An antibody Fv against an actinomycete Roadblock/LAMTOR2 domain protein

We start with an antibody Fv that sits across helices from the two ends of its target's sequence. The target is a Roadblock/LAMTOR2 domain-containing protein from Actinomycetes. Every structure and every change in binding that follows is computed, and none is measured.

The target: MDKEAVLKELTALRADVPGVTETATASVDGMLLVADTDEARPDVLAALAATTLGLGKSTGHETGMGELREVVVRCAGGHIVVYAVGKKALMVVLGDEGLDVARLHVRSRTTVQNLADLVEP

The starting design: VH: QVQLVQSGAEVKKPGASVKVSCKGSGYTFTDQAIHWVRQAPGQRLEWIGEILPLDSKTYYNQKFKGRVTLTVDISASTAYMELSSLRSEDTAVYYCARENFDTPITSSLDVWGQGTLVTVSS VL: DVVMTQSPLSLPVTPGEPASISCRSSQSRLPGGAIIFVNWYLQKPGQSPQLLIYGNSYRASGVPDRFSGSGSGTDFTLKISRVEAEDVGVYYCMQRSPTSSTFGQGTKVEIK

This is the structural model for those sequences.
């Protein structure tokens, strides 16, 4: 896995989307791959994001809604958004209260696609 | 072919308003953002603001906040910039530009309109 | 606001020779901690700007490989390895920010 290329995708997403504060990629098993974080503990974030994604996938399956695209967790202090990246990875995005969710939606399509190509051996 | 086509030149008096249109074609209008940039005669490019057609979310250069309004008409694939309380220093060529989110790594202003000359004279 | 400062402001060149344009940002990060990425534009006389380089170093589609970009932090550079007559115009660096995207002053490149 080209970790420098993954980091470039993460840092570019953060630069392109207002309100994104931290980003990381991890395996669906909760193992950190690459982090562009400041205050978050990236190994803890990876584990929590993997659990969140797993619950999202199970909910989508049980309700017949098909493949999970993302999980959005809205908190008083900001947002946590988790994307499925290929079959075995994820991207987690932390945003502040002002996160531009719509812009994140449109911009992240390319990021998720590029990350899937980079992280899948 | 991706294209942005702007409305024609305008002559205005101080205190009036102007509304410039920018029609996009050759791409999905709601997938990308539209930026507005102006250039006074002999001066640098100056960013005015941006709008995402998907939800009409806007960001403005603070210099223009309160005088500029960006809008879109999705059904017409058209963005609009309205600048009010015009002054002689607002005389400029006004450009729209598409921010393309699908380029590798970072987004960029990859397609520009032909420009619209707005002249403000007493 | 992030101020982008270009150097030089005027650059007379001889065709076939290299040219280099510098762009400096007043700070290394945007509000919210994002790093700065710079795009470069060429505005030929009487034309709209056209994208040359984005993300500091990536050539836009159709841009000749004599154009290259580099830099990080606060210092960014556009290089033309061998200037051609069609390269005349004003070159602008730009950084994007939701509150104050800004352009440099421009560098006028002309044949001497």
């Amino acid at each position: 896995m080209d970790k420098e290329a993954v980091l470039k995708e993460l840092t570019a997403l953060r630069a392109d989307v207002p309100g994104v504060t931290e980003t990381a990629t991890a395996s669906v098993d909760g193992m950190l791959l690459v982090a562009d974080t400041d205050e978050a503990r990236p190994d803890v974030l990876a584990a929590l994001a993997a659990t969140t994604l797993g619950l999202g996938k199970s909910t989508g399956h049980e309700t017949g809604m098909g493949e999970l695209r993302e999980v959005v967790v809205r908190c008083a202090g900001g947002h946590i958004v988790v994307y499925a990246v290929g079959k075995k990875a994820l991207m987690v995005v932390l945003g502040d209260e002002g996160l531009d969710v719509a812009r994140l939606h449109v911009r992240s399509r390319t990021t998720v696609q590029n990350l899937a190509d980079l992280v899948e051996p | 072919q991706v294209q942005l086509v702007q409305s024609g030149a305008e002559v205005k008096k101080p205190g009036a308003s102007v509304k410039v249109s920018c029609k996009g074609s050759g791409y999905t209008f709601t997938d990308q953002a539209i930026h507005w940039v102006r250039q006074a005669p002999g001066q640098r490019l100056e960013w005015i603001g941006e709008i995402l057609p998907l939800d009409s979310k806007t960001y403005y250069n603070q210099k223009f906040k309160g005088r500029v309004t960006l809008t879109v008409d999705i059904s017409a694939s058209t963005a609009y910039m309205e600048l009010s309380s015009l002054r002689s220093e607002d005389t400029a060529v006004y450009y729209c530009a598409r921010e393309n989110f699908d380029t590798p790594i970072t987004s960029s202003l990859d397609v520009w309109g032909q420009g619209t000359l707005v002249t403000v004279s007493s | 606001d992030v101020v982008m400062t270009q150097s030089p402001l005027s650059l007379p060149v001889t065709p076939g020779e290299p040219a280099s344009i510098s762009c400096r940002s007043s700070q290394s990060r945007l509000p919210g901690g994002a790093i700065i990425f710079v795009n470069w534009y060429l505005q030929k006389p009487g034309q709209s700007p056209q994208l040359l380089i984005y993300g500091n170093s990536y050539r836009a589609s159709g841009v000749p490989d004599r154009f290259s970009g580099s830099g990080s932090g606060t210092d960014f550079t556009l290089k033309i390895s061998r200037v051609e007559a069609e390269d005349v115009g004003v070159y602008y660096c730009m950084q994007r920010s939701p509150t104050s995207s800004t352009f440099g002053q421009g560098t006028k490149v002309e044949i001497k």

Numbering runs sequentially along each chain, without an antibody scheme. On one side, VH Glu50 and Glu99 form salt bridges with target Arg103, while VH Leu52 and Phe101 pack against it. On the other, the first VL loop and part of the third VH loop cover the target helix from Lys8 to Asp16. Each mutant is compared with the parent sequence, meaning the best design so far.

We begin with VH D31A + VL A34W. VH Asp31 grazes target Val106 and Arg109, and VL Ala34 rests on target Arg14 and Ala15. In simulations of the complex, this mutant binds far less favorably than the parent sequence, and no reliable pose emerges. Tryptophan may be too large for the alanine's place, though losing the aspartate could also matter.

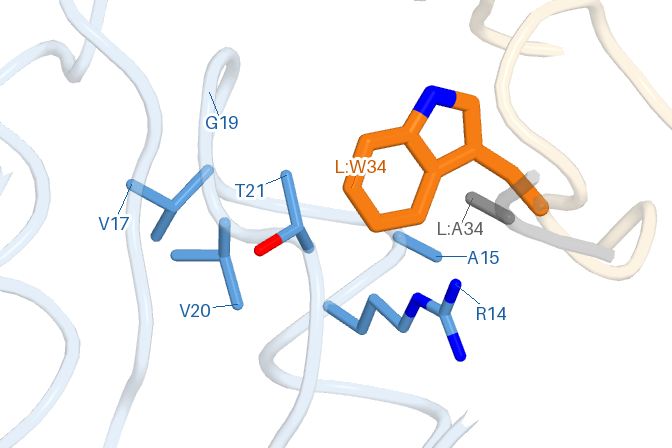
VL A34W, with the old side chain in gray, the new one in orange, and target residues including Arg14 and Ala15 in blue. Throughout, dashed lines are the polar contacts of just the one model drawn; a bond that most other predictions lack is treated as absent in the text.

Next comes VH L52V + VH F101Y. Leu52 lies against target Ala102 and Arg103, and Phe101 against target Arg103, Val106 and Arg107. For this pair, predicted binding worsens sharply, leaving no trustworthy structure to inspect. Valine shortens one nonpolar side chain and tyrosine adds a hydroxyl to the other, so either might disturb the packing around Arg103.

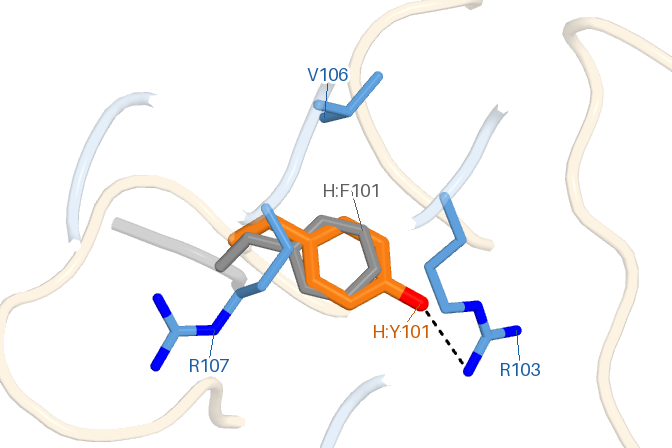
VH F101Y beside target Arg103, Val106 and Arg107.

In VH T106F + VL A34R, the threonine being replaced touches target Ala12, and the alanine touches target Arg14 and Ala15. What this mutant does to predicted binding is reduce it. VH Phe106 still meets Ala12, but VL Arg34 keeps only Arg14, and VL Phe37 loses its contact with Ala12. A long, positive side chain beside a target arginine is a plausible cause, although the phenylalanine may share the blame.

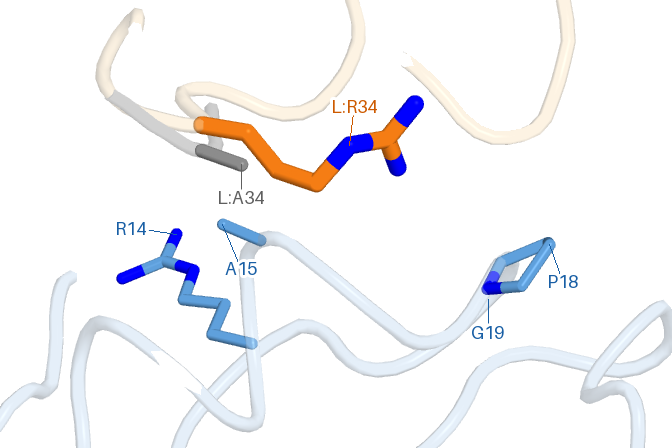
VL A34R near target Arg14, Ala15 and Pro18.

Now take VH I105T alone. Ile105 leans on target Lys8 and makes a backbone hydrogen bond with target Arg107. In the modelled complex, the mutant binds about as favorably as the parent sequence, which we keep. Thr105 preserves both contacts and adds backbone and side-chain hydrogen bonds with target Glu9. Such bonds compete with water, which may be why they bring no clear gain.

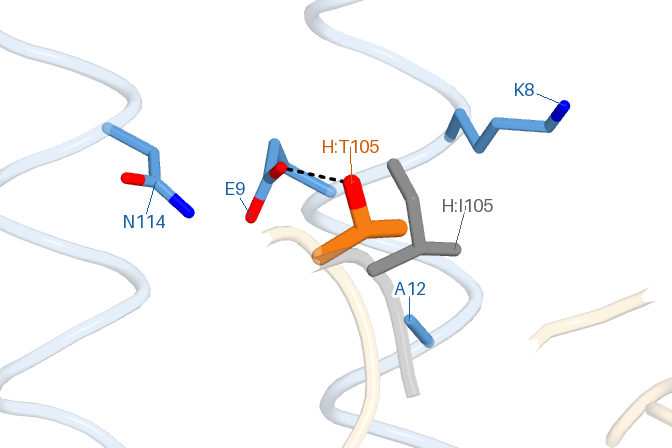
VH I105T with target Lys8, Glu9, Ala12 and Asn114.

VH S107N changes a serine that bonds to target Asp16 through both backbone and side chain. Here predicted binding holds, and the parent sequence stays. Asn107 keeps the backbone bond, packs against Asp16 and hydrogen-bonds to target Arg107. Meanwhile VH Thr106 trades its contact with target Ala12 for a bond to Asp16, and VH Asp55 comes off target Ala102. The gains and losses appear to cancel.

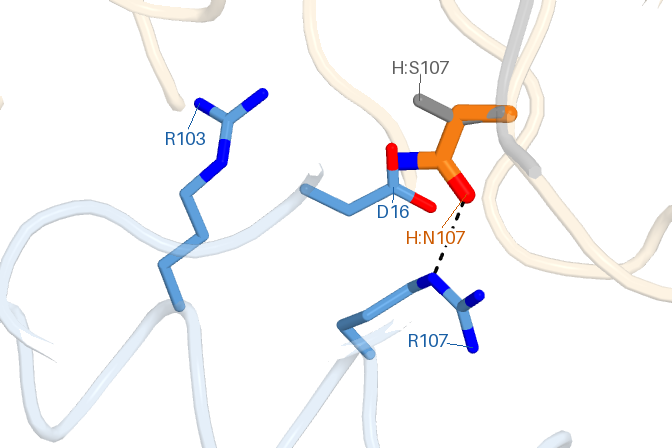
VH S107N among target Asp16, Arg103 and Arg107.

Consider VH T106G + VL R96D. VH Thr106 sits on target Ala12, while VL Arg96 lies close to another positive charge, target Arg103. The effect on computed binding is a large reduction, with no dependable placement of the Fv. Reversing the charge looks attractive on paper, but it adds an acid to a region that already holds VH Glu50, VH Glu99 and target Asp16. Glycine could also loosen the VH loop.

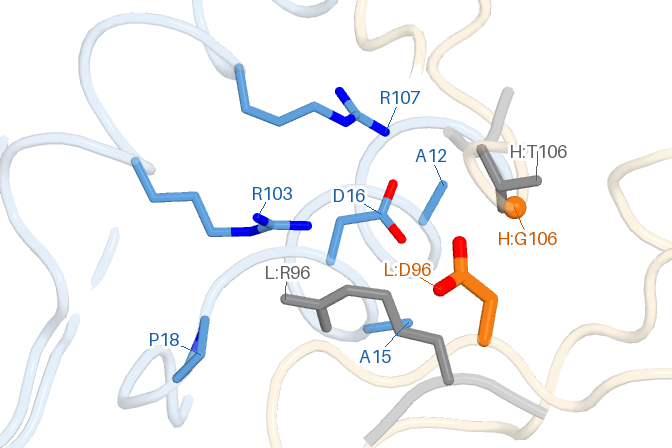
VH T106G + VL R96D, with target residues including Ala12, Asp16 and Arg103.

VH Y59F + VH S107G alters two hydroxyl-bearing residues. Tyr59 packs against target Pro18 and hydrogen-bonds to target Asp100, and Ser107 bonds to target Asp16. In simulations, this mutant binds much less favorably than the parent sequence, and its pose is uncertain. Neither new residue has a side-chain hydrogen-bond donor to offer those aspartates, which may explain the drop, but we cannot apportion it.

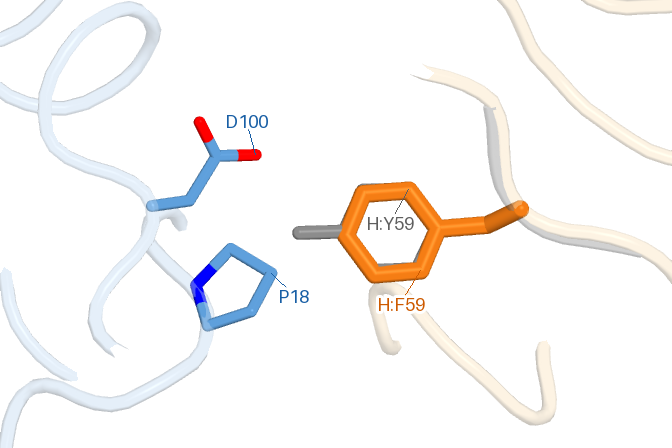
VH Y59F, laid onto the parent sequence's pose, beside target Pro18 and Asp100.

VH Y59D + VL Y58D replaces a tyrosine in each chain. The VH one contacts target Pro18 and Asp100, and the VL one just brushes target Lys8. With these substitutions, predicted binding worsens greatly and no convincing complex forms. An aspartate at VH 59 would give up the ring and bring a negative charge toward Asp100, a likely penalty whatever the VL change contributes.

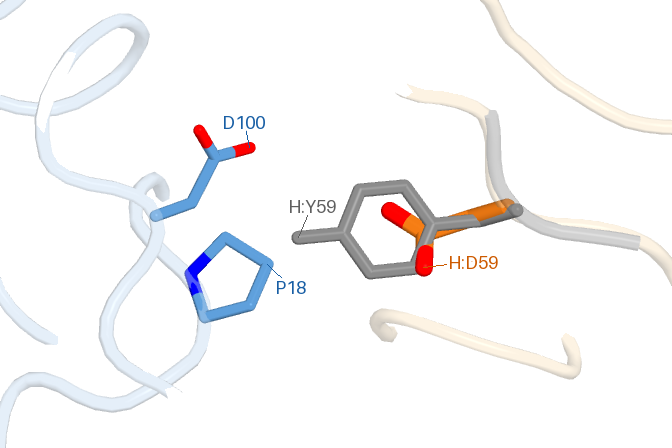
VH Y59D with target Pro18 and Asp100.

We turn to VH E50W + VL G33E. VH Glu50 has its salt bridge with target Arg103, and VL Gly33 makes only glancing contact with target Arg14. What the pair does to modelled binding is weaken it severely, and the pose is unresolved. Exchanging a charge partner for a bulky ring is the obvious suspect, though the VL loop may also need its glycine.

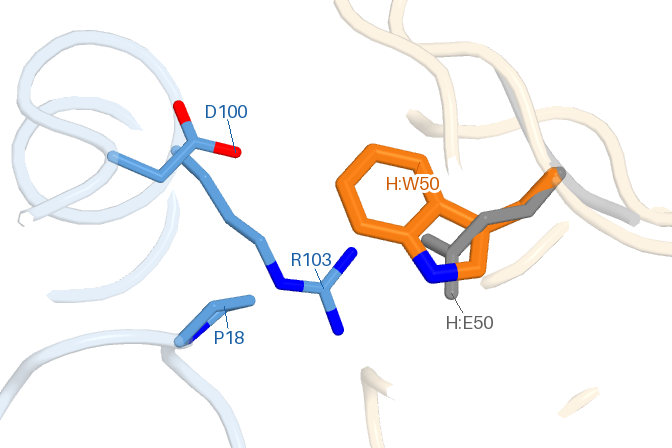
VH E50W near target Pro18, Asp100 and Arg103.

In VH L54N + VH F101V, Leu54 starts out skimming target Ala102 and Val106, while Phe101 presses on target Arg103, Val106 and Arg107. The simulated mutant binds far less favorably than the parent sequence, with no contacts we can trust. Valine probably cannot span the surface that the ring covers, but its effect is not separated from the asparagine's.

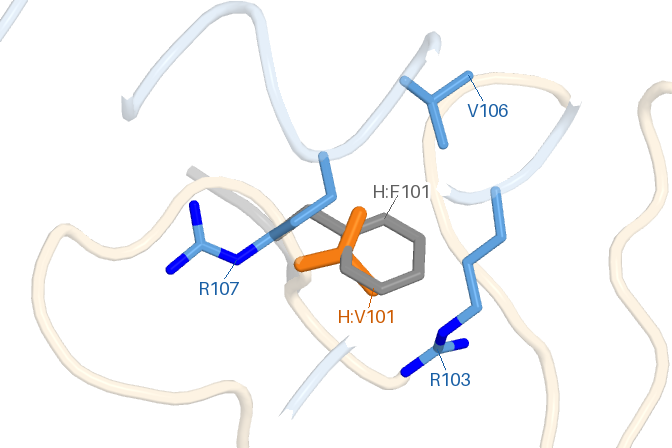
VH F101V, placed on the parent sequence's pose, with target Arg103, Val106 and Arg107.

VH D102Y replaces an aspartate that forms a salt bridge with target Arg109 and a hydrogen bond with target Thr110. Predicted binding holds steady, and the substitution is not carried forward. Tyr102 only grazes Thr110, while VH Asp31 now packs against target Val106. Either the aspartate's polar contacts are worth little, or the new packing makes up for them.

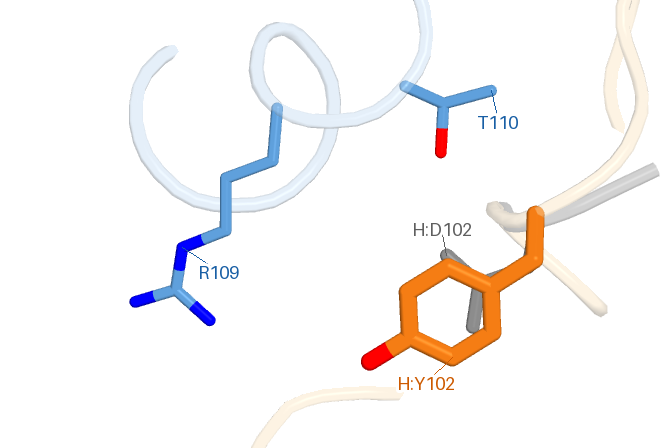
VH D102Y beside target Arg109 and Thr110.

VL A34E returns us to the alanine on target Arg14 and Ala15, this time changed alone. Its effect on computed binding is to reduce it. Glu34 touches both residues but forms no salt bridge with the arginine, and VH Thr106 shifts from packing on target Ala12 to bonding with target Asp16. Taken with the tryptophan and arginine mutants, this suggests that small size matters more than charge at VL 34.

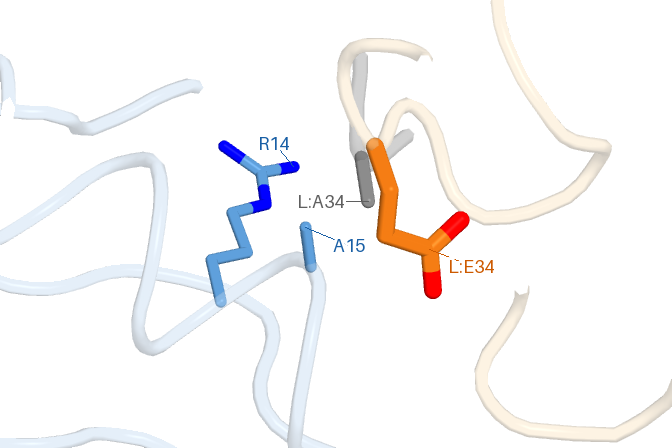
VL A34E against target Arg14 and Ala15.

VH Y59W isolates the tyrosine that meets target Pro18 and Asp100. In simulations, the mutant binds far less favorably than the parent sequence and finds no well-defined pose. Being aromatic is apparently not enough. The site may need both the dimensions of tyrosine's ring and the position of its hydroxyl, which would fit the phenylalanine and aspartate mutants too.

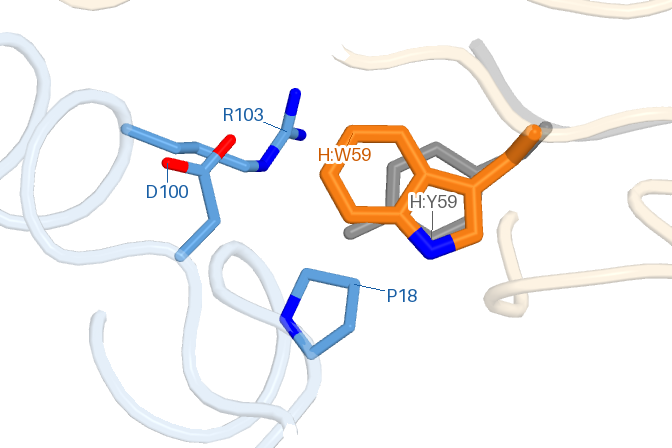
VH Y59W with target Pro18, Asp100 and Arg103.

VH L52F changes the leucine lying on target Ala102 and Arg103. With this substitution, predicted binding improves, and the mutant becomes the parent sequence. Phe52 keeps both contacts and also reaches target Val106. The larger ring probably covers more of the helix's nonpolar surface, whereas the earlier valine would have covered less.

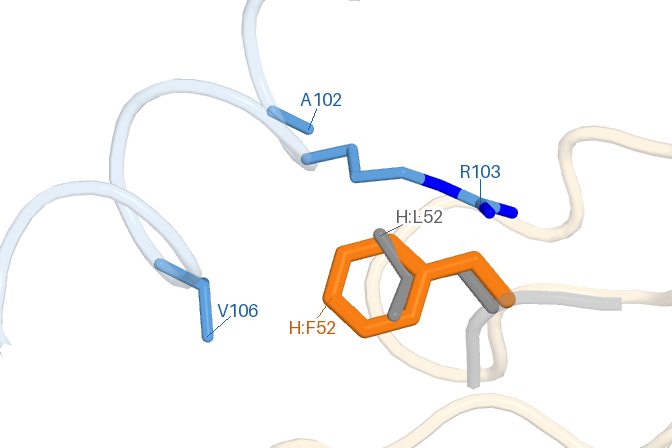
VH L52F beside target Ala102, Arg103 and Val106.

On that background comes VH L54R + VH F101R. Leu54 lightly touches target Ala102 and Val106. Phe101 packs against target Arg103, Val106 and Arg107, and now also has a backbone bond with target Thr110. What this mutant does to predicted binding is cut it drastically, leaving no credible pose. Two more positive charges facing an arginine-rich helix are likely to be repelled, and the phenyl ring is lost as well.

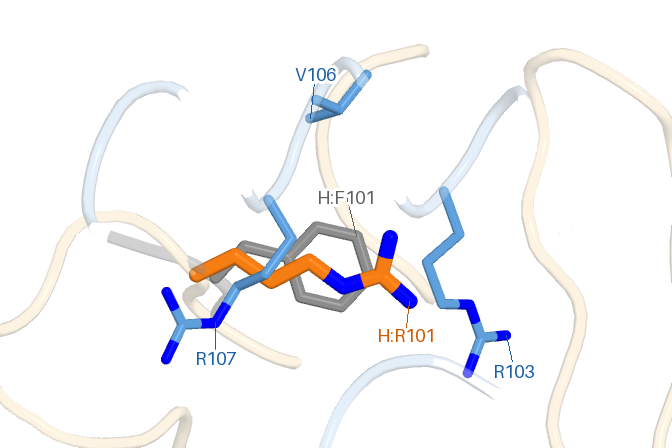
VH F101R among target Arg103, Val106 and Arg107.

Next is VH T106K + VL R96L. VH Thr106 rests on target Ala12, while VL Arg96 bonds to the backbone of target Asp16 and remains near target Arg103. In the modelled complex, this mutant binds more favorably than the parent sequence, and both substitutions are carried forward. VH Lys106 keeps Ala12 and adds packing and a salt bridge with Asp16, while VL Leu96 has no persistent target contact. Around them, VH Ile105 gains contact with target Glu9, VL Pro98 with Arg103, and VL Thr99 with target Pro18. The gain could come from the new charge pair, from relieving the repulsion at Arg103, or from both.

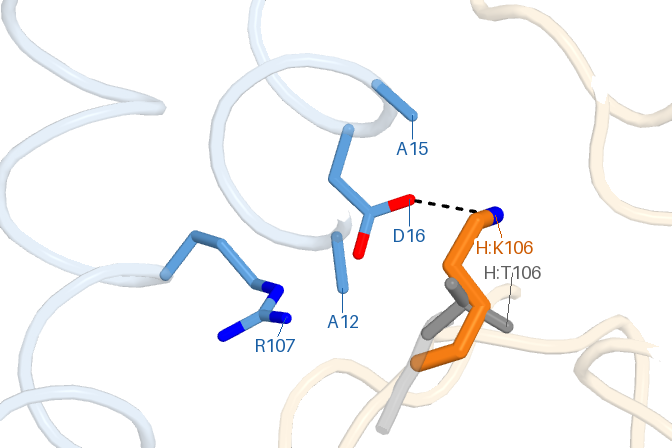
VH T106K with target Ala12, Ala15, Asp16 and Arg107.

In VH I105T + VL I35P, the VH isoleucine starts against target Lys8 and Glu9, with a backbone bond to target Arg107, and the VL isoleucine touches target Thr11. For this pair, predicted binding improves, and both substitutions are kept. VH Thr105 retains its contacts and adds a hydrogen bond to Glu9, VL Pro35 stays on Thr11, and VH Asp102 regains its bond to target Thr110. Recall that I105T alone makes little difference in the starting design. Proline may help by stiffening the VL loop, or threonine may count for more on this background, and the contacts do not settle which.

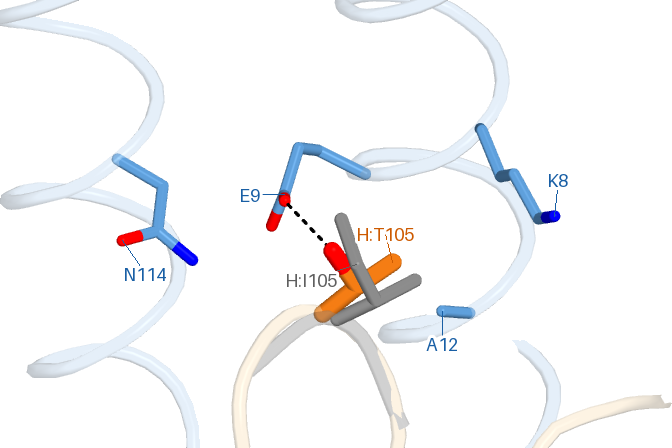
VH I105T near target Lys8, Glu9, Ala12 and Asn114.

That mutant is the best design overall. It carries VH L52F + VH I105T + VH T106K + VL I35P + VL R96L, has a confidently modelled interface, and is predicted to bind far better than the starting design.

Its sequence: VH: QVQLVQSGAEVKKPGASVKVSCKGSGYTFTDQAIHWVRQAPGQRLEWIGEIFPLDSKTYYNQKFKGRVTLTVDISASTAYMELSSLRSEDTAVYYCARENFDTPTKSSLDVWGQGTLVTVSS VL: DVVMTQSPLSLPVTPGEPASISCRSSQSRLPGGAPIFVNWYLQKPGQSPQLLIYGNSYRASGVPDRFSGSGSGTDFTLKISRVEAEDVGVYYCMQLSPTSSTFGQGTKVEIK

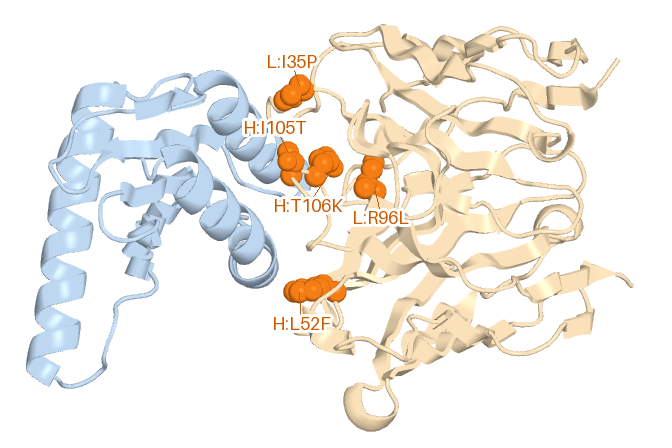
The whole final complex, with the target in pale blue, the Fv in pale orange, and the side chains that differ from the start as orange spheres.

So what does this target want from a binder? Around target Arg103, the predictions favor acids at VH 50 and 99 for salt bridges, and phenylalanines at VH 52 and 101 for packing along the helix. Of those four, only position 52 is tested alone. They also favor tyrosine at VH 59, with its ring on target Pro18 and its hydroxyl toward target Asp100.

Along the other helix, they favor a small residue at VL 34 against target Arg14 and Ala15, with VL Phe37 packing nearby, and serine or asparagine at VH 107 beside target Asp16. Lysine at VH 106, pairing with that aspartate, is favored together with a neutral leucine at VL 96. Threonine at VH 105, bonding to target Glu9, is favored together with proline at VL 35. VH 102 appears more forgiving.

The predictions argue against tryptophan at VH 59 and larger side chains at VL 34. With the caution that paired substitutions require, they also argue against removing an acidic partner of target Arg103, replacing VH Phe101, or pointing more positive charge at the arginine-rich helix.